# Side-chain replacements in a minibinder against cystatin-B

The target was cystatin-B from *Scophthalmus maximus*.

Target sequence: MQCFTSSAILAAMSDTKDGDEETQQICNQVKTMVEYNTKKTYEEFRAVQYKVQFVAGKNLFIKVHVGGDDYLHLNVFQVHLSDEKRLLHVLTDMGKEDPFTFF

Starting binder sequence: NLKERVKETINILVAFVNTFIKKAKELGMEEEFIEALKETRDSLIALRDDEEVSPEEKKRIIHGIGNSLIVVGEYIAKKANQ

This is the structural model for those sequences.
Amino acid sequence: MQCFTSSAILAAMSDTKDGDEETQQICNQVKTMVEYNTKKTYEEFRAVQYKVQFVAGKNLFIKVHVGGDDYLHLNVFQVHLSDEKRLLHVLTDMGKEDPFTFF
Amino acid sequence: NLKERVKETINILVAFVNTFIKKAKELGMEEEFIEALKETRDSLIALRDDEEVSPEEKKRIIHGIGNSLIVVGEYIAKKANQ
């Protein structure tokens, strides 16, 4: 109960959530940056899960399916009221069940 | 020890956010953005004082916040040049 204040909840990483249309649009906006970073092009690029924390904006950790058993983990940050999505980090060669480890 | 280092790091982050709040006000940035900064500061204070969150988990949480605050600082600096 006491650890569940609105302020503490905002700083804490959310539970893992299923990918949604908003998250997919964010992935689409950073896809070119991801491809530059990984030196690959992706035909499939589907956001399947994410976690979020609030820090004067949204700090997103997104699991993206790119085909077969191949997944990426993206860390994307968007300052509140900004249109810019910043790709902070990319992990490649992740498995379906790999937890987020951007820490 | 880890507990004390985490508390010190959170206090440093709070100080950065307070500086960002002050600068954002001086620049006349949107109130909604300034409120988001204040919420972030309050969240850090709440995390620092939460005895049910382990020092290891606090470290993971504040690592994500630190990286994001660099981007926030860049955003504020960009507005100063407009």

All structures and outcomes below were computed by a structure prediction model, and real binding may differ.

1. The first variant made the replacement Ile65→Thr in the starting binder, which served as the parent, or best design so far. Ile65, in helix 3, lay against target Val55. The predicted effect was neutral, and the parent was kept. Threonine, branched like isoleucine, still reached Val55 but found no hydrogen-bond partner. Elsewhere, binder Ala46 left target Ala8, and binder Gly64 lost its backbone hydrogen bond to target Asn59.

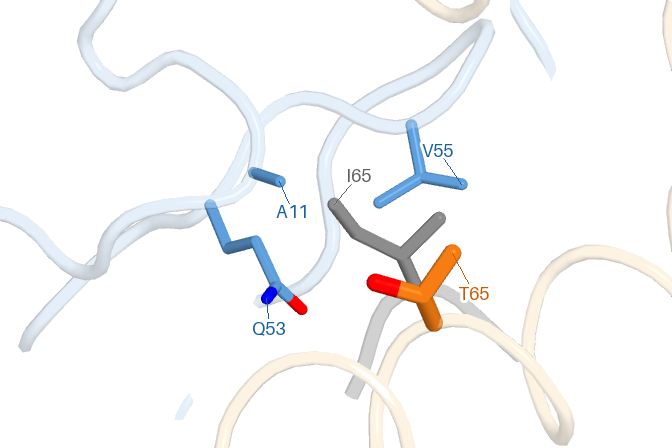
Ile65→Thr, with the old side chain in gray, the new one in orange, and target Ala11, Gln53 and Val55 in blue. In every panel, a dashed line is a polar contact in that particular model; the text counts only contacts that most of the models share.

2. Val71→Ala shortened a helix 3 side chain that touched target Phe77 and Arg86, both on strands. The result was a large predicted loss. Alanine reached Phe77 but not Arg86, which suggested that valine's extra methyl groups were needed to cover this part of the sheet.

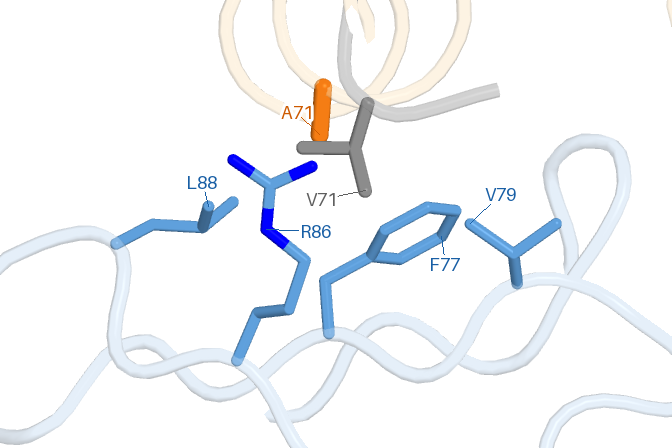
Val71→Ala beside target Phe77, Val79, Arg86 and Leu88.

3. Val72→Ile enlarged the next binder residue, which rested on target Phe77. The score did not distinguish this variant from the parent, which stayed. Isoleucine added a contact with target Val55, and binder Ala36 reached target Ala56, but binder Leu69 lost touch with Val55. The extra carbon seemed to redistribute the packing without improving it.

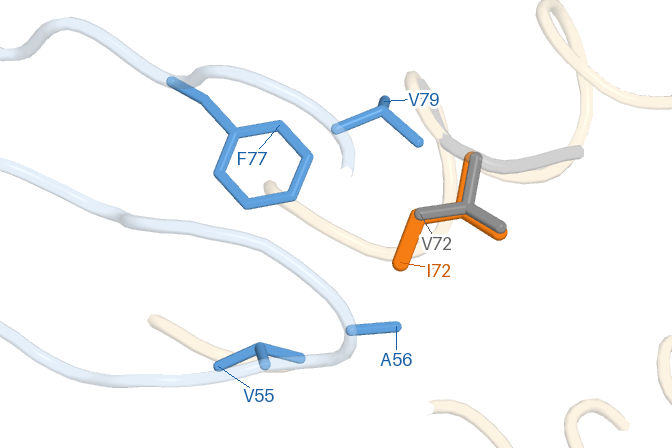
Val72→Ile with target Val55, Ala56, Phe77 and Val79.

4. Glu32→Phe altered a helix 2 residue that hydrogen-bonded to target His80 and lay against both His80 and Leu81 in a loop. The replacement was computed to be strongly unfavorable. Phenylalanine only grazed the two residues. Its rigid, nonpolar ring could not supply the hydrogen bond and apparently fitted the loop less well than the flexible glutamate.

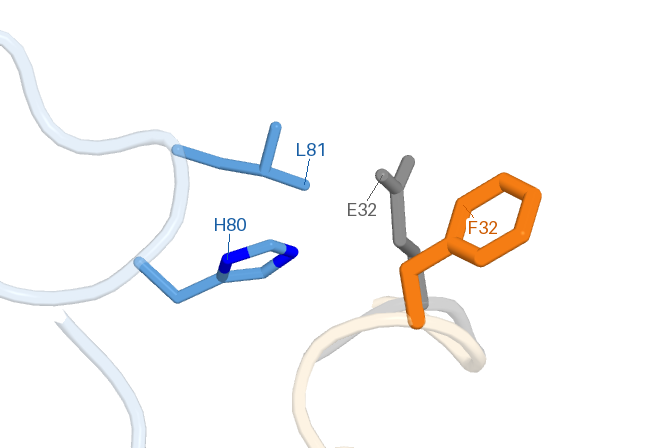
Glu32→Phe near target His80 and Leu81.

5. Gly64→Ala added a methyl group in helix 3, where glycine's backbone hydrogen-bonded to target Asn59. This brought a predicted gain, and the variant became the parent. Alanine made only slight contacts, with target Met13, Gln53, Asn59, Phe61 and Phe102, and the hydrogen bond was no longer seen. The methyl may have filled a small hollow, and alanine's greater preference for helices may also have helped.

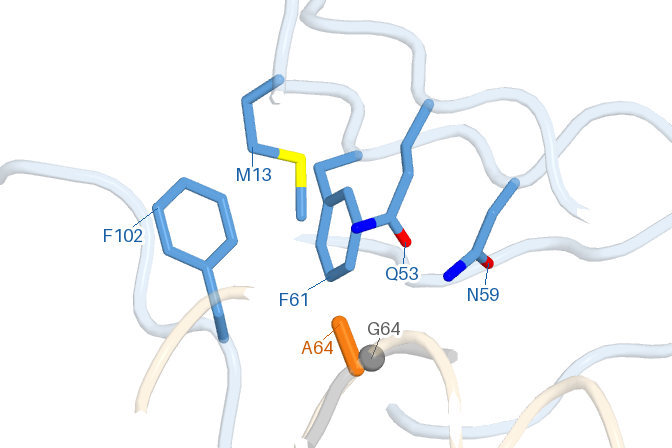
Gly64→Ala among target Met13, Gln53, Asn59, Phe61 and Phe102.

6. Glu32→His put a polar ring in place of the binder glutamate that held target His80 and Leu81. The variant was far inferior by the score. Histidine kept Leu81 but lost His80 altogether, while binder Glu30 parted from Leu81 and binder Tyr75 from target Ser82. An ability to form hydrogen bonds was evidently insufficient, perhaps because glutamate's reach or charge was also needed.

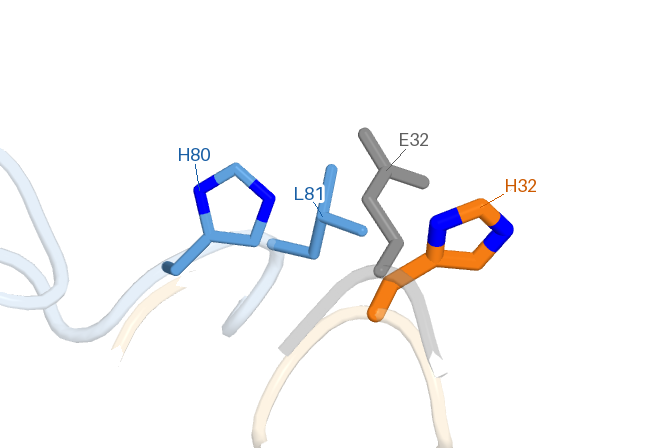
Ile65 is not drawn here; the view shows Glu32→His with target His80 and Leu81.

7. Ile65→Thr was made again at the binder's contact with target Val55, now in the parent carrying Ala64. It was computed to be favorable and was carried forward. Threonine retained Val55, and this time it also hydrogen-bonded to target Gln53. The two parents differed only at position 64, so the neighboring alanine probably helped to position threonine where both its methyl and its hydroxyl were useful.

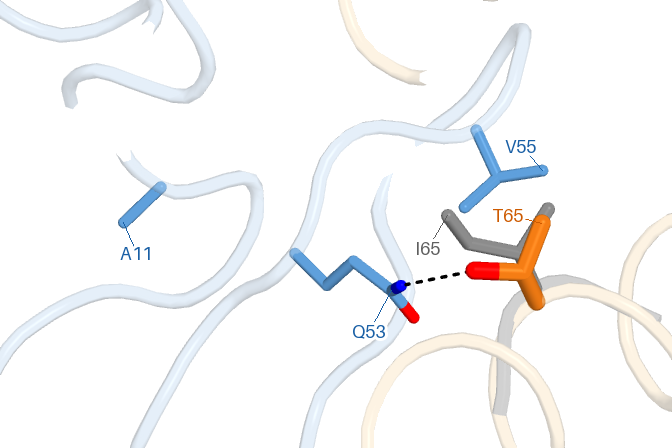
Ile65→Thr with target Ala11, Gln53 and Val55.

8. Glu74→Phe replaced the helix 3 residue that formed a salt bridge with target Arg86. A predicted loss followed. Phenylalanine made no lasting contact with the target, so a charge pair had been exchanged for a large nonpolar group with no partner. This variant alone could not show which half of the exchange was costly.

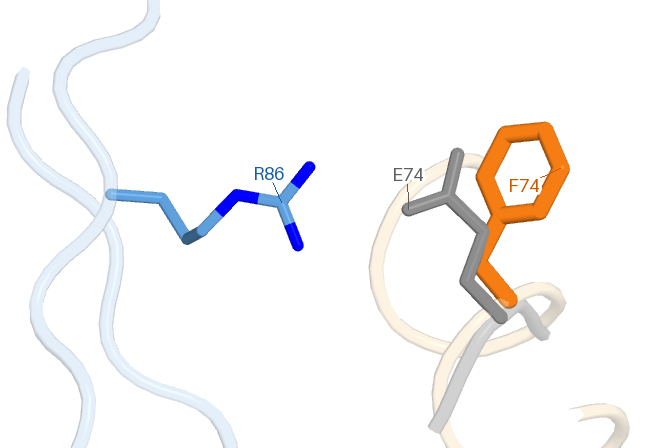
Glu74→Phe near target Arg86.

9. Thr40→Val exchanged a hydroxyl for a methyl in helix 2, where threonine touched target Val55 and hydrogen-bonded to the backbone of target Ala56. Despite the similar shapes, the predicted loss was large. Valine lay against both residues but could not make the bond. Binder Ala36 gained contact with Ala56, and binder Glu32 lost target Leu81. Added nonpolar contact seemed a poor substitute for satisfying the loop's backbone.

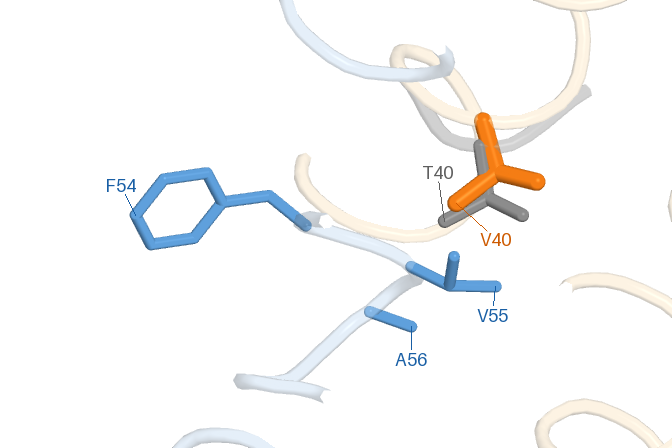
Thr40→Val beside target Phe54, Val55 and Ala56.

10. Ile61→Lys introduced a charge in helix 3. In the parent, isoleucine rested on target Ala12 and its backbone hydrogen-bonded to target Gln53. The change was computed to be highly unfavorable. Lysine made only glancing contact with either, probably because a charged side chain suited this nonpolar spot poorly. Farther away, binder Lys78 formed a salt bridge with target Glu84 but also approached the positive charge of target Arg86.

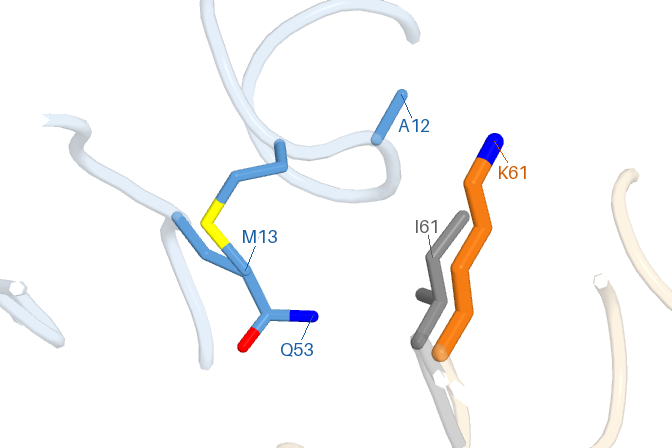
Ile61→Lys with target Ala12, Met13 and Gln53.

11. Glu74→Gly removed the binder side chain that paired with target Arg86. The variant was level with the parent by the score and was not adopted. Glycine had no stable target contact, although binder His63 gained a hydrogen bond to the backbone of target Phe103. Unless that bond masked a cost, the salt bridge contributed little, and the earlier loss with phenylalanine more likely came from its unpartnered ring.

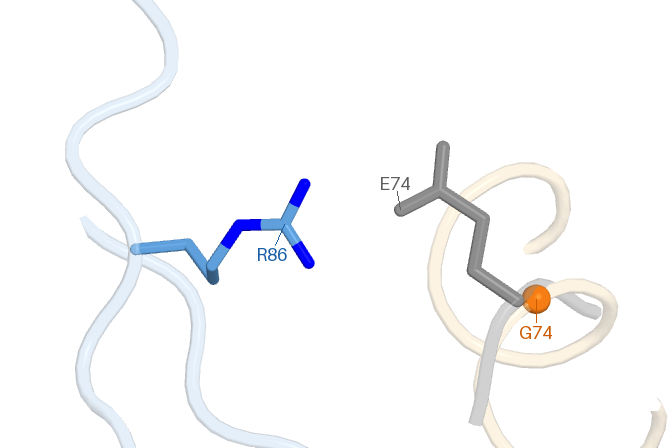
Glu74→Gly near target Arg86.

12. Glu32→His was repeated in the parent carrying Ala64 and Thr65, where the glutamate still bonded to target His80 and touched Leu81. Once more there was a large predicted loss. Histidine again contacted only Leu81. Binder Glu30 and Tyr75 lost nothing this time, which pointed to the missing His80 interaction as the common cause.

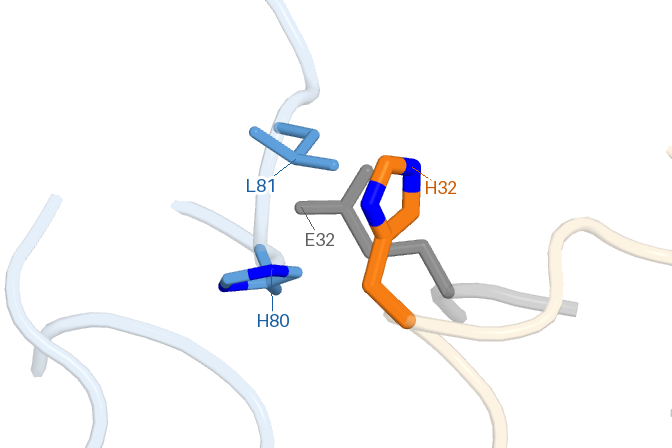
Glu32→His beside target His80 and Leu81.

13. Ile61→Leu moved the branch point of the binder side chain resting on target Ala12, at a residue whose backbone bonded to target Gln53. The effect was computed to be neutral, and isoleucine was retained. Leucine preserved both interactions and reached target Met13, and the bond from binder His63 to the target's Phe103 backbone appeared again. Taken with the lysine variant, this suggested that nonpolar character mattered more here than exact shape.

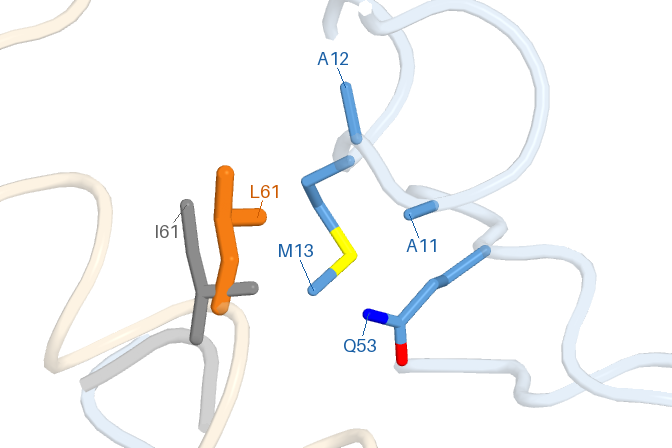
Ile61→Leu with target Ala11, Ala12, Met13 and Gln53.

14. Ser68→Ala deleted a hydroxyl from helix 3, where serine hydrogen-bonded to target Asn59 and lay against target Val55 and Phe77. The variant was superior by the score and became the parent. Alanine kept both nonpolar contacts, and Asn59 now bonded to the backbone of binder Ala64. Binder Arg60 also met target Phe102, and binder His63 bonded to the backbone of target Phe103. With Asn59 otherwise satisfied, a small, helix-favoring methyl probably suited the site better than a hydroxyl.

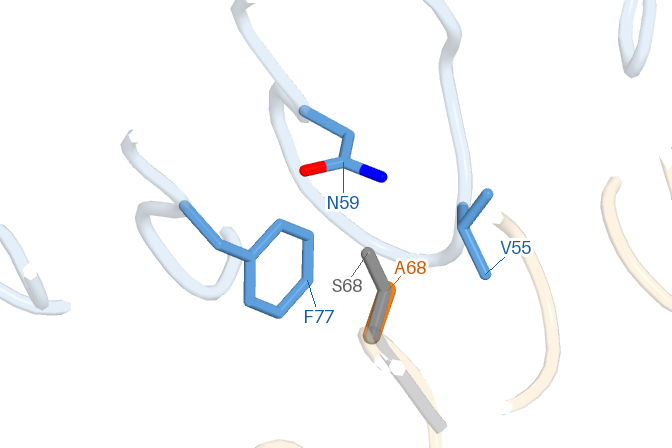
Ser68→Ala among target Val55, Asn59 and Phe77.

15. Val72→Glu placed a charge at a binder position that now touched target Ala56 and Phe77. This was computed to be unfavorable. Glutamate kept those contacts and added target Val79, and binder Ala36 reached Ala56. However, binder Glu32 lost its hold on target His80, and binder Ser43 left target Leu10. A carboxylate among nonpolar groups was probably costly and may have shifted helix 2.

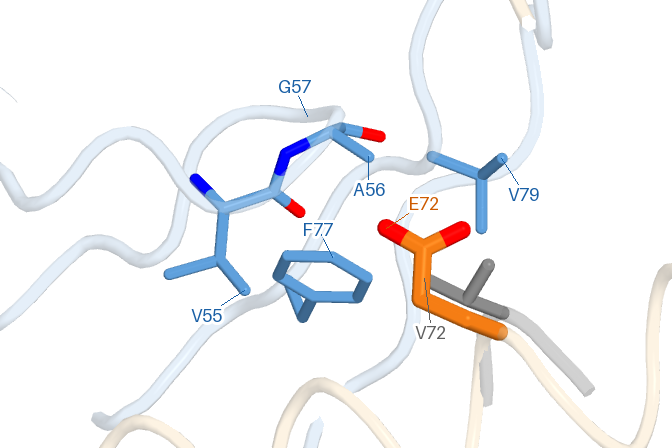
Val72→Glu with target Val55, Ala56, Gly57, Phe77 and Val79.

16. Tyr75→His substituted a smaller ring for the helix 3 tyrosine that covered target Val79 and Ser82. Neither gain nor loss was predicted, so tyrosine stayed. Histidine held Val79 but not Ser82, while binder Lys78 formed a salt bridge with target Glu84. Either the Ser82 contact was minor or the new charge pair offset it.

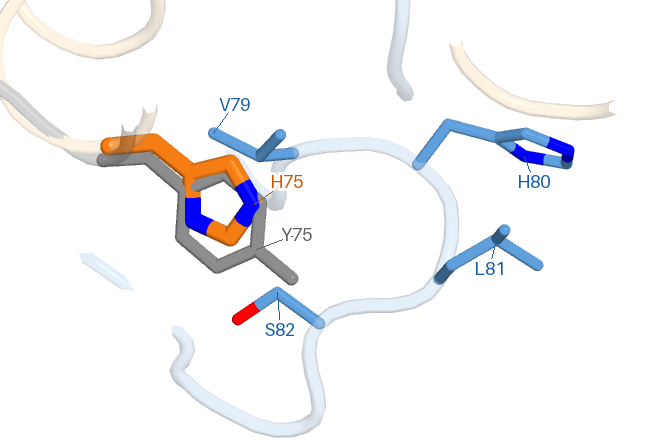
Tyr75→His beside target Val79, His80, Leu81 and Ser82.

17. Arg60→Pro changed a helix 3 residue that lay against target Phe102. By the score the variant roughly matched the parent, which was kept. Proline also touched Phe102, although binder His63 lost its bond to the backbone of target Phe103. The site appeared not to need arginine's charge, and the contacts did not explain why the helix tolerated proline.

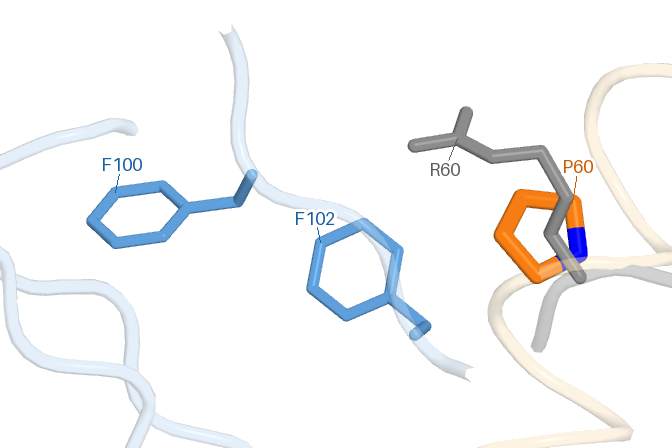
Arg60→Pro near target Phe100 and Phe102.

18. Thr40→Asn offered a different polar group at the binder position that touched target Val55 and bonded to the backbone of Ala56. The outcome was a predicted loss, though a smaller one than with valine. Asparagine kept Val55 but did not form the hydrogen bond. Both replacements at this position lacked that bond, suggesting that the precise placement of threonine's hydroxyl mattered.

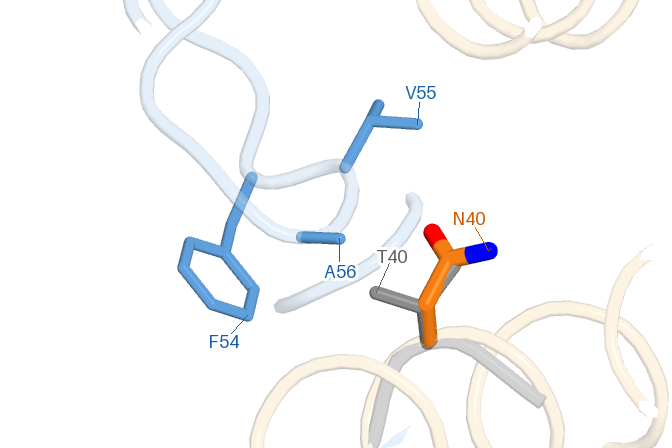
Thr40→Asn with target Phe54, Val55 and Ala56.

The best design was variant 14, which carried Gly64→Ala, Ile65→Thr and Ser68→Ala. It was far superior to the starting binder by the score, and its interface was predicted with confidence.

Final binder sequence: NLKERVKETINILVAFVNTFIKKAKELGMEEEFIEALKETRDSLIALRDDEEVSPEEKKRIIHATGNALIVVGEYIAKKANQ

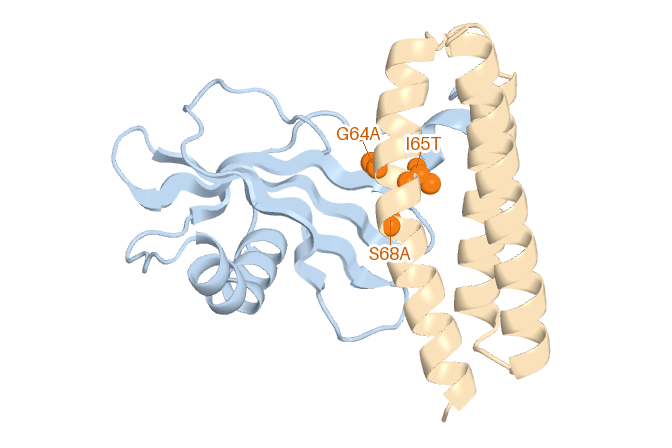
The whole final complex, with the target in pale blue, the binder in pale orange, and the side chains that differ from the start as orange spheres.

The predictions favored a binder whose helix 3 lay along the target's Val55 and Phe77 with small or medium nonpolar side chains. These were alanine at binder positions 64 and 68, valine at 71, and valine or isoleucine at 72, with isoleucine or leucine at 61 facing target Ala12. Three polar binder residues complemented this surface: Glu32 for target His80, Thr40 for the backbone of target Ala56, and Thr65 for target Gln53, the last helping only once Ala64 was present.

Binder positions 60, 74 and 75 were more tolerant, although phenylalanine at 74 was disfavored. The predictions argued against placing a charge at 61 or 72, shrinking Val71, or giving up the hydrogen bonds of Glu32 and Thr40.